The surface this antibody Fv covered was a patchwork of loops, helices and strands, with arginines and acidic side chains set among aromatic and aliphatic ones. It belongs to a plasmid stabilization protein from Elstera cyanobacteriorum, possibly just one domain of it. Nothing here was measured: all structures and effects are predictions.

Target: MGLAHRLLIRPVAETDLATLGDYLAARYGETVALGALSKIEHVAALITETPQLGRSLDEILQGIRCFPCGPSLIFYQVTDTAVDIVRVLDARRDWIKLLLSAL

Starting Fv: VH: QVQLVQSGAEVKKPGASVKLSCKASGYTFTSHGMNWVRQAPGQGLEWIGRIDPEYGETSYAQKFQGRATLTADESTSTAYMELSSLRSEDTAVYFCARLNLGTGPNWIHYWGQGTLVTVSS VL: DIQMTQSPSSLSASVGDRVTITCRASQSIADLLNWYQQKPGKAPKLLIYAASNLQSGVPSRFSGSGSGTDFTLTISSLQPEDFATYYCQQSLSIKLTFGQGTKVEIK

This is the structural model for those sequences.
Amino acid sequence: MGLAHRLLIRPVAETDLATLGDYLAARYGETVALGALSKIEHVAALITETPQLGRSLDEILQGIRCFPCGPSLIFYQVTDTAVDIVRVLDARRDWIKLLLSAL
Amino acid sequence: QVQLVQSGAEVKKPGASVKLSCKASGYTFTSHGMNWVRQAPGQGLEWIGRIDPEYGETSYAQKFQGRATLTADESTSTAYMELSSLRSEDTAVYFCARLNLGTGPNWIHYWGQGTLVTVSS
Amino acid sequence: DIQMTQSPSSLSASVGDRVTITCRASQSIADLLNWYQQKPGKAPKLLIYAASNLQSGVPSRFSGSGSGTDFTLTISSLQPEDFATYYCQQSLSIKLTFGQGTKVEIK
């Protein structure tokens, strides 16, 4: 028995997901896009149940953790009560620059 | 088994261009970025640039901006590096090197065997 | 761009010696530093990733430490096959940069 964390998604992370969905739908079709977004939703739920899953990147940004989902990296912070999804970025892009700019 | 097999040695004159290839196998080509690194005789490693095969995005070291062109062909799983306006100081071994994916930092574990480019009159 | 400075540029050592190589970044790179070994005519070989993680198949005599700007590669007991050039490389930026290298030679 332990305290459940609630899942929060920052507005910029919502934009990240929408941008990803639009890109995948245009390039690979709606079924692929929905599948990828569904996988991210599932992994976010897993992170909420087990917040320590992601690798800590404290020295880059205090309190940030990172967990992969396919080519995407899910960046999040953990409080006593919540898992806060900060960004969802492609690992192949300049994600450190993008992550730091969101703050 | 990840492999990166590079094209053979080249001999070029100053002012020419060279286009090197790096054929990848053992993984999904678009899932990892490809770096190019060179090493002049007796010198250290010098990063040239990187291509992301999924998006076609490129990034170059400032020294090579405008001279180096990175491309990728998904249908053949092959990355290319073209260097124009060659000079004798471009004589080097050129490596392709696959970027790893992971949680956080990217590192390079897989390197091609290297291609020697000799630029001489 | 992030500059990486290795020290020393070269060193001479005997089999069995403890060897220490340092690398300094021009700005904090957290633990995003890798170490490579290269022998003449060969591609570099990854030894250590993320400052302190030993790559699979690399002997345990190799270790890495450091965070922020200052990093160290240590070979606890130098072996004949360890005579090579060693490079650090930062991966905070997608524009990768390498240290200038440290040549480890037979004394």

Numbering is sequential along each chain rather than following an antibody scheme. At the start, the heavy chain gathered around the target's Asp90 to Arg93 loop and its helical residues Tyr23, Arg27 and Tyr28. The light chain reached target Arg55, Glu59, Ile60, Asp94 and Ile96. Each mutant was built on the best design so far, which I'll call the baseline.

Heavy-chain E54M, T103L and P105W made for a much worse predicted binder, with no reliable pose. Heavy-chain Glu54, in CDR-H2, had hydrogen-bonded to target Tyr23 and Tyr28 and formed salt bridges with Arg27 and Arg92. Methionine has no charge to pair with those arginines, a plausible cost, though the bulkier CDR-H3 residues near target Arg55 may also have hurt.

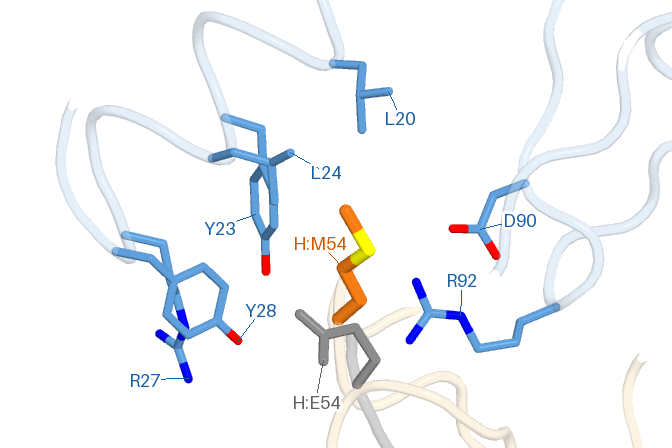
Heavy-chain E54M near target Tyr23, Arg27, Tyr28 and Arg92, with the old side chain gray, the new one orange and target residues blue. Only one of the repeated predictions is pictured each time, with dashes for its possible hydrogen bonds; the text follows the consensus of the predictions, so the two can differ.

Heavy-chain E54N with L101Y went down as strongly affinity-reducing in the prediction, and the pose was again uncertain. Asparagine can hydrogen-bond, but it is shorter than glutamate and neutral. Tyrosine may also have been too large for the CDR-H3 spot where leucine had rested against target Ala91 and Arg92.

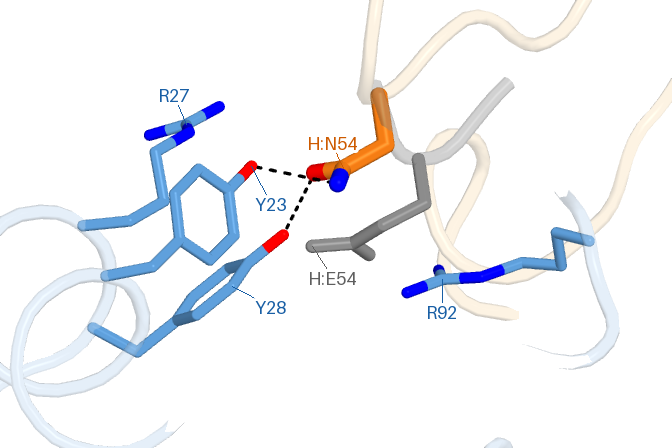
Heavy-chain E54N with target Tyr23, Arg27, Tyr28 and Arg92.

The mutant with heavy-chain R50G and light-chain L32T showed reduced predicted binding and could not be placed with confidence. Glycine gave up the side chain that had hydrogen-bonded from CDR-H2 to the backbone of target Arg92. Threonine put a smaller, more polar group in CDR-L1, where leucine had only grazed target Ile60 and Ile96.

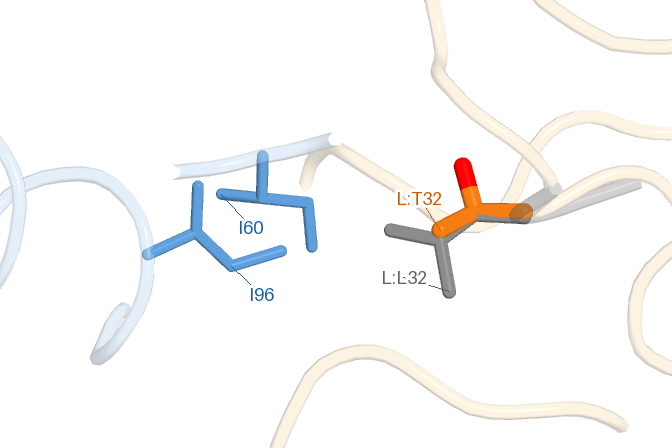
Light-chain L32T, laid onto the earlier design's pose, with target Ile60 and Ile96.

Heavy-chain S31G, G102K and G104L were likely a major setback, and no dependable pose emerged. The old residues had done little: Ser31 brushed target Arg92, Gly104 brushed Trp95, and Gly102 had no lasting contact. Their loss explained little, though a new lysine may have been unwelcome near this arginine-rich surface.

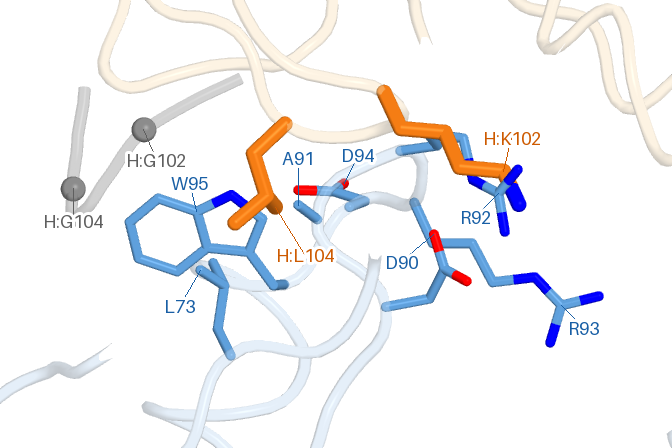
Heavy-chain G104L and G102K, laid onto the earlier design's pose, with target Leu73 and Asp90 through Trp95.

Heavy-chain G102F and light-chain L32F made for a better predicted binder, which became the baseline. Where glycine had offered nothing, heavy-chain Phe102 lay against target Arg55, Cys66, Pro68 and Leu73. Light-chain Phe32 went from leucine's glancing contacts to packing on target Arg55, Leu57 and Trp95. Aromatic rings suit such a patch, since they can cover nonpolar side chains and lie along an arginine.

The pose also shifted. Light-chain Ser28 gained a hydrogen bond to the backbone of target Glu59, and light-chain Leu92 reached target Trp95. Heavy-chain Leu101 lost target Ala91, and heavy-chain Pro105 lost target Arg55.

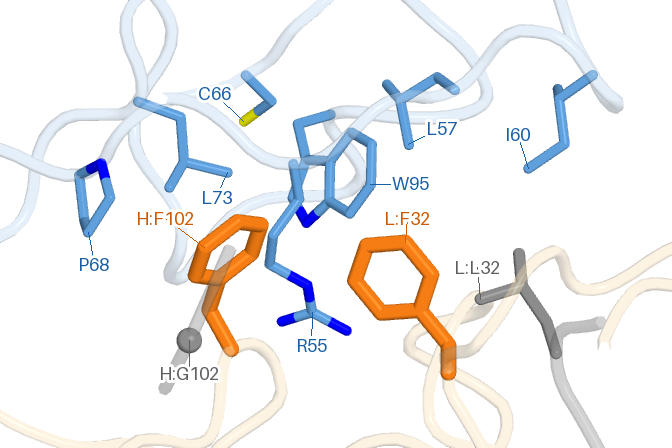
Heavy-chain G102F and light-chain L32F among target Arg55, Leu57, Ile60, Cys66, Pro68, Leu73 and Trp95.

Heavy-chain N106A and W107A with light-chain I94V came out as roughly affinity-neutral in the model, so the baseline stood. Neither CDR-H3 residue had been doing much at the interface, with Trp107 only skimming target Gly70. In CDR-L3, valine sat against target Asp94 as isoleucine had, which suggested that the smaller branched side chain was enough.

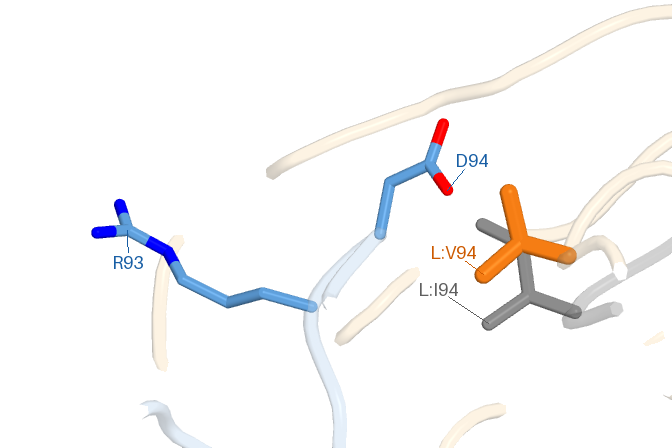
Light-chain I94V beside target Arg93 and Asp94.

The mutant with heavy-chain G33P, D52E and G104L showed improved predicted binding, and all three changes were carried forward. Pro33 in CDR-H1 packed on target Arg92, which glycine had not steadily touched, and it may have stiffened its loop too. Glu52 kept aspartate's packing on that arginine, while Leu104, like the glycine, had no stable contact. Light-chain Phe32 picked up target Ile60, and light-chain Leu92 let go of target Trp95. Since G104L appeared here too, it was evidently not harmful in every setting.

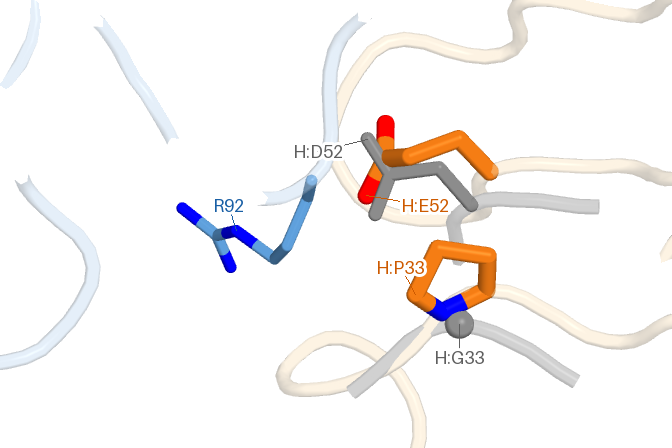
Heavy-chain D52E and G33P around target Arg92.

Heavy-chain S31W with E54D was likely a large step backward. The contacts did not really explain it. Heavy-chain Asp54 still hydrogen-bonded to target Tyr23 and Tyr28 and paired with Arg27, even adding a salt bridge to Arg92, while Trp31 grazed that arginine much as serine had. Heavy-chain Phe102 did lose target Trp95, so the shorter acid or the bulky tryptophan may have disturbed the fit elsewhere.

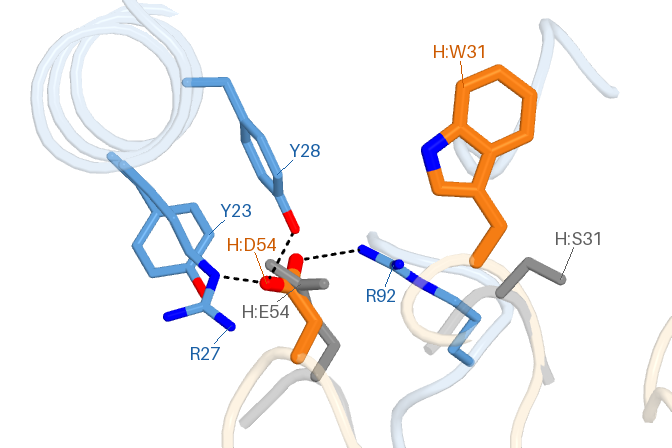
Heavy-chain E54D and S31W with target Tyr23, Arg27, Tyr28 and Arg92.

Heavy-chain L104K and light-chain L92I made for a far worse binder in the prediction. Heavy-chain Lys104 only just reached target Pro68, and light-chain Ile92 kept leucine's packing on target Ile60 and Ile96. Heavy-chain Glu52 even gained a salt bridge to target Arg92, so lost contacts were not the explanation. An unpaired positive charge by a nonpolar patch is one possibility.

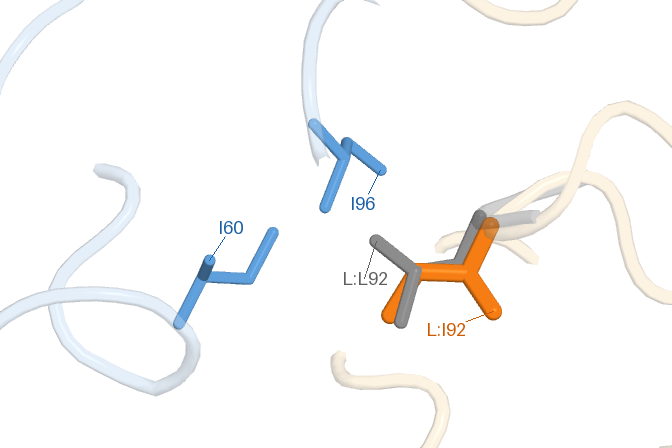
Light-chain L92I against target Ile60 and Ile96.

Heavy-chain P33I with light-chain I94F was predicted to be sharply affinity-reducing and left the pose unresolved. Both put larger side chains at existing contacts, heavy-chain Pro33 on target Arg92 and light-chain Ile94 on target Asp94. Crowding along that target loop seemed plausible, as did the loss of proline's rigidity.

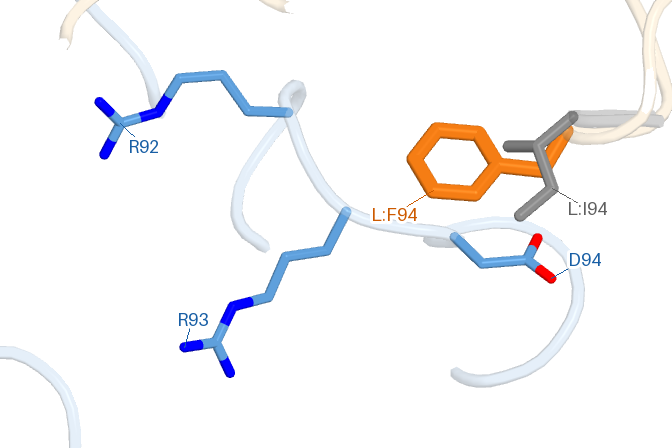
Light-chain I94F near target Arg92, Arg93 and Asp94.

The mutant with heavy-chain N106S and I108G plus light-chain F32L showed greatly reduced predicted binding. Back at leucine, light-chain position 32 kept target Ile60 but lost Arg55, Leu57 and Trp95, which argued for the broad aromatic ring. The heavy-chain positions made no persistent target contact before or after, although glycine could have loosened CDR-H3.

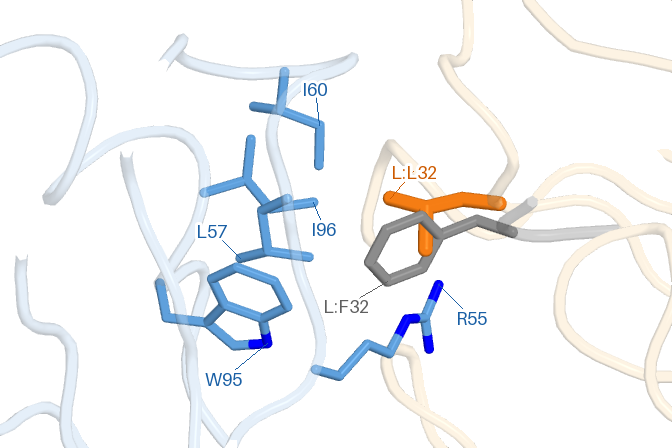
Light-chain F32L with target Arg55, Leu57, Ile60, Trp95 and Ile96.

Heavy-chain Y55Q with L104M was likely a setback. In CDR-H2, Tyr55 had packed on target Tyr23, Asp90 and Arg93 and hydrogen-bonded to Asp90. Glutamine hydrogen-bonded to target Tyr23 and Arg93, but lost Asp90 and kept its packing only on Tyr23. Heavy-chain Met104 newly reached target Phe67 and Pro68. Salt bridges moved toward target Arg92, with heavy-chain Glu54 leaving Arg27, and light-chain Phe32 came off target Arg55. The new contacts apparently did not make up for the old.

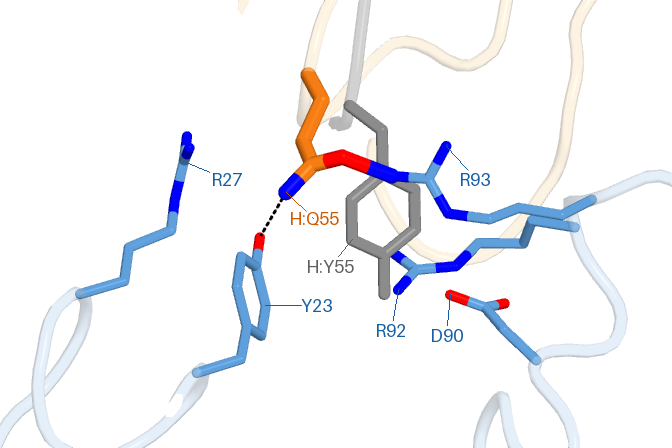
Heavy-chain Y55Q among target Tyr23, Arg27, Asp90, Arg92 and Arg93.

Heavy-chain R50P, L101F and F102L made for a much poorer predicted binder, with no trustworthy pose. Proline could not supply arginine's hydrogen bond to the backbone of target Arg92, and phenylalanine added bulk where leucine had met that residue. Heavy-chain position 102 also lost the ring that had covered target Arg55, Cys66, Leu73 and Trp95. Any of these could have been responsible.

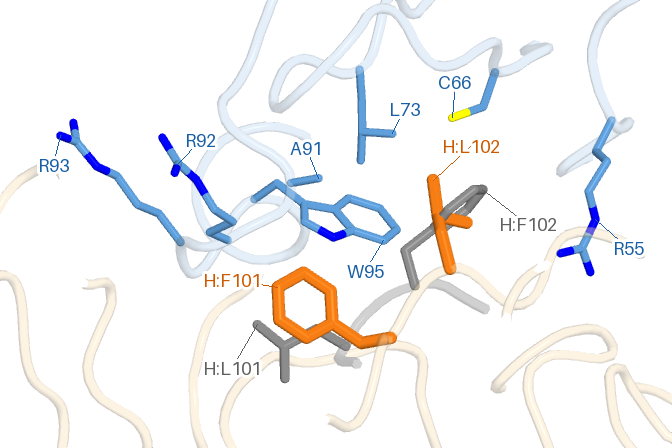
Heavy-chain F102L and L101F with target Arg55, Cys66, Leu73, Ala91, Arg92, Arg93 and Trp95.

Heavy-chain E54D and Y55N with light-chain I94L were computed to be strongly affinity-reducing, and the model settled on no clear pose. The heavy-chain changes shortened neighboring residues that had together engaged target Tyr23, Arg27, Tyr28 and the Asp90 to Arg93 loop, so lost reach was a reasonable guess. The light-chain change altered the branching beside target Asp94.

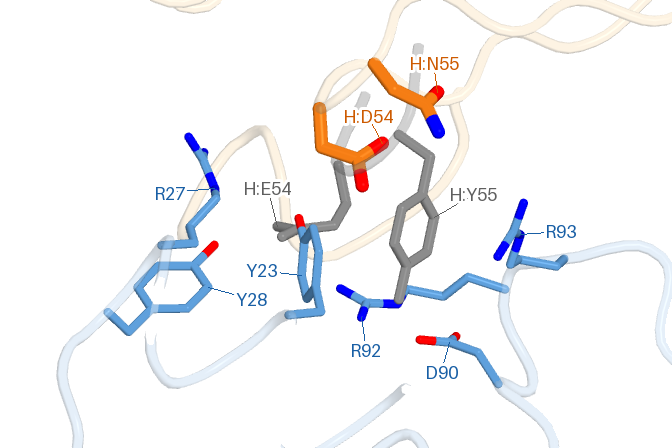
Heavy-chain E54D and Y55N, laid onto the earlier design's pose, with target Tyr23, Arg27, Tyr28, Asp90, Arg92 and Arg93.

The mutant with heavy-chain L104F and light-chain D31T showed weaker predicted binding. Heavy-chain Phe104 packed on target Arg55, Cys66, Phe67 and Pro68, where leucine had no regular partner. In CDR-L1, however, the salt bridge from Asp31 to target Arg55 became a neutral hydrogen bond. The charge pair may have been worth more than the packing, or the extra ring may have carried its own cost.

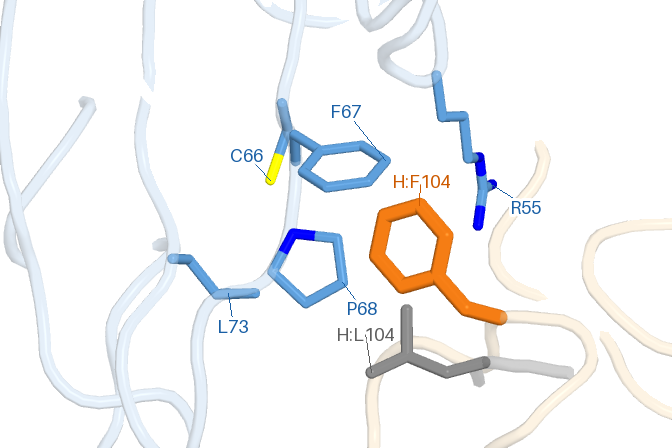
Heavy-chain L104F against target Arg55, Cys66, Phe67, Pro68 and Leu73.

Heavy-chain T30G and L101F with light-chain D31E were likely a serious setback, and the pose became unreliable. Heavy-chain Thr30 had hydrogen-bonded to target Arg92 through its backbone, which glycine could in principle still do, and glutamate kept the charge facing target Arg55. That cast suspicion on heavy-chain Phe101, as an aromatic there had accompanied the loss of a clear pose before, though never as the only change.

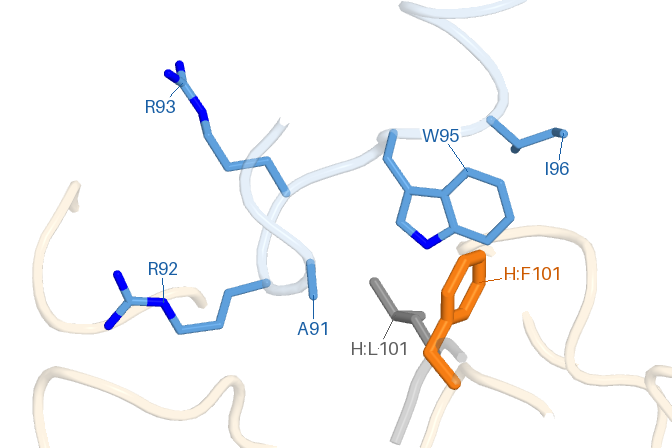
Heavy-chain L101F, laid onto the earlier design's pose, with target Ala91, Arg92, Arg93, Trp95 and Ile96.

Heavy-chain L101I and T103G made for a better predicted binder and became the baseline. Isoleucine kept leucine's contact with target Arg92 and added Ala91, suggesting that a different shape at the same size suited this spot. Glycine came lightly against target Pro68 and Leu73, where threonine had made no steady contact, perhaps letting the loop settle closer. Heavy-chain Glu54 also gained a backbone hydrogen bond with target Tyr23, and light-chain Ala30 reached target Glu59.

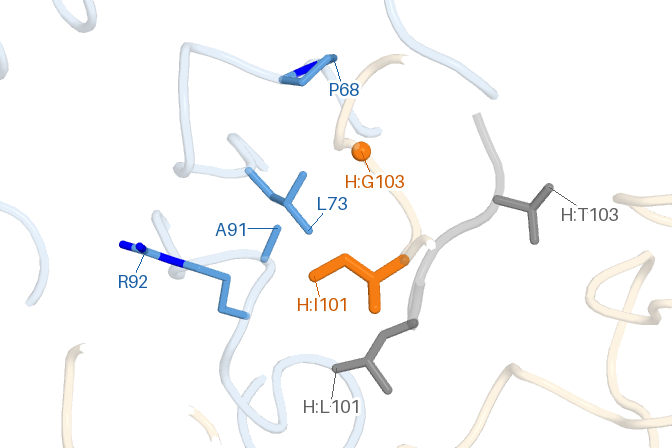
Heavy-chain T103G and L101I, with the old binder laid onto the new pose, near target Pro68, Leu73, Ala91 and Arg92.

Heavy-chain S31A and E57D with light-chain A30M were predicted to be affinity-enhancing and were kept. In CDR-L1, methionine retained alanine's packing on target Glu59 and Ile60 and extended to Leu57, a natural partner for a long nonpolar side chain. Heavy-chain Asp57 held the salt bridge to target Arg93 without glutamate's packing, and heavy-chain Ala31 still only brushed target Arg92. Light-chain Ser28 gained a hydrogen bond to target Glu59 as light-chain Ser67 lost its own, and light-chain Phe32 gave up target Ile60 and Trp95.

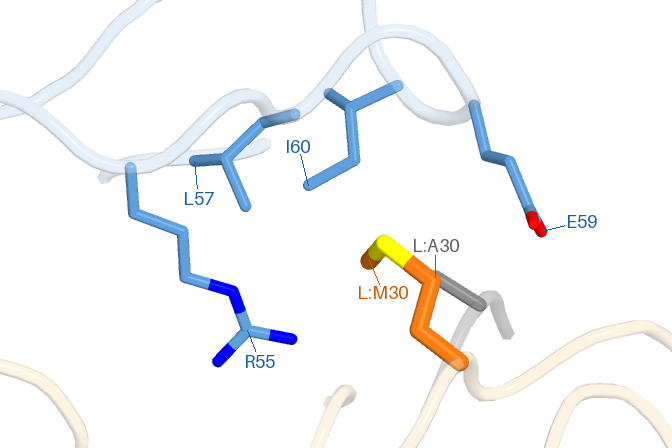
Light-chain A30M with target Arg55, Leu57, Glu59 and Ile60.

That mutant was the best overall, predicted to bind far better than the start and with a confidently modelled interface. It carried heavy-chain S31A, G33P, D52E, E57D, L101I, G102F, T103G and G104L, plus light-chain A30M and L32F.

Final Fv: VH: QVQLVQSGAEVKKPGASVKLSCKASGYTFTAHPMNWVRQAPGQGLEWIGRIEPEYGDTSYAQKFQGRATLTADESTSTAYMELSSLRSEDTAVYFCARLNIFGLPNWIHYWGQGTLVTVSS VL: DIQMTQSPSSLSASVGDRVTITCRASQSIMDFLNWYQQKPGKAPKLLIYAASNLQSGVPSRFSGSGSGTDFTLTISSLQPEDFATYYCQQSLSIKLTFGQGTKVEIK

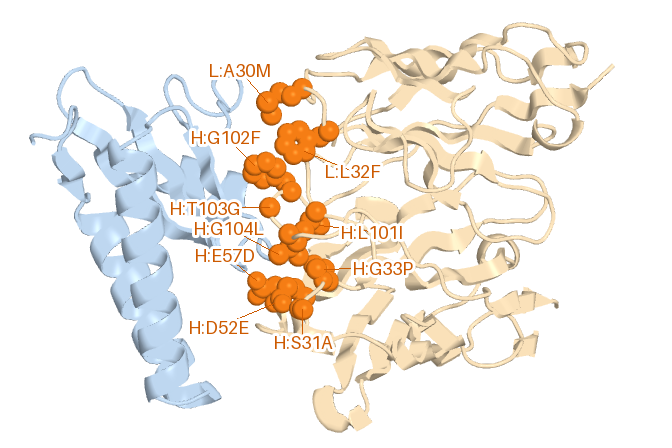
The whole final complex, with the target pale blue, the binder pale orange and side chains that differ from the start as orange spheres.

The changes always came in groups, so preferences at single positions remain inferences. The predictions favored enclosing target Arg92, with hydrogen bonds from heavy-chain Arg50 and the Thr30 backbone, and packing from heavy-chain Pro33, Glu52 and Ile101. They favored acids facing the other arginines: heavy-chain Glu54 and framework Glu74 at target Arg27, heavy-chain Asp57 at target Arg93, and light-chain Asp31 at target Arg55. Heavy-chain Glu54 also bonded to both target tyrosines, and heavy-chain Tyr55 offered a ring and a hydroxyl to target Asp90.

Across target Arg55, Leu57, Ile60, Cys66, Leu73 and Trp95, the predictions favored phenylalanines at heavy-chain 102 and light-chain 32, with methionine at light-chain 30. Modest aliphatic side chains at light-chain 92 and 94 sufficed for target Ile96 and Asp94. They disfavored mutants that replaced heavy-chain Arg50, Glu54 or Tyr55, shrank either phenylalanine, put an aromatic at heavy-chain 101, or added lysine at heavy-chain 102 or 104. Extra contacts alone did not guarantee better predicted binding.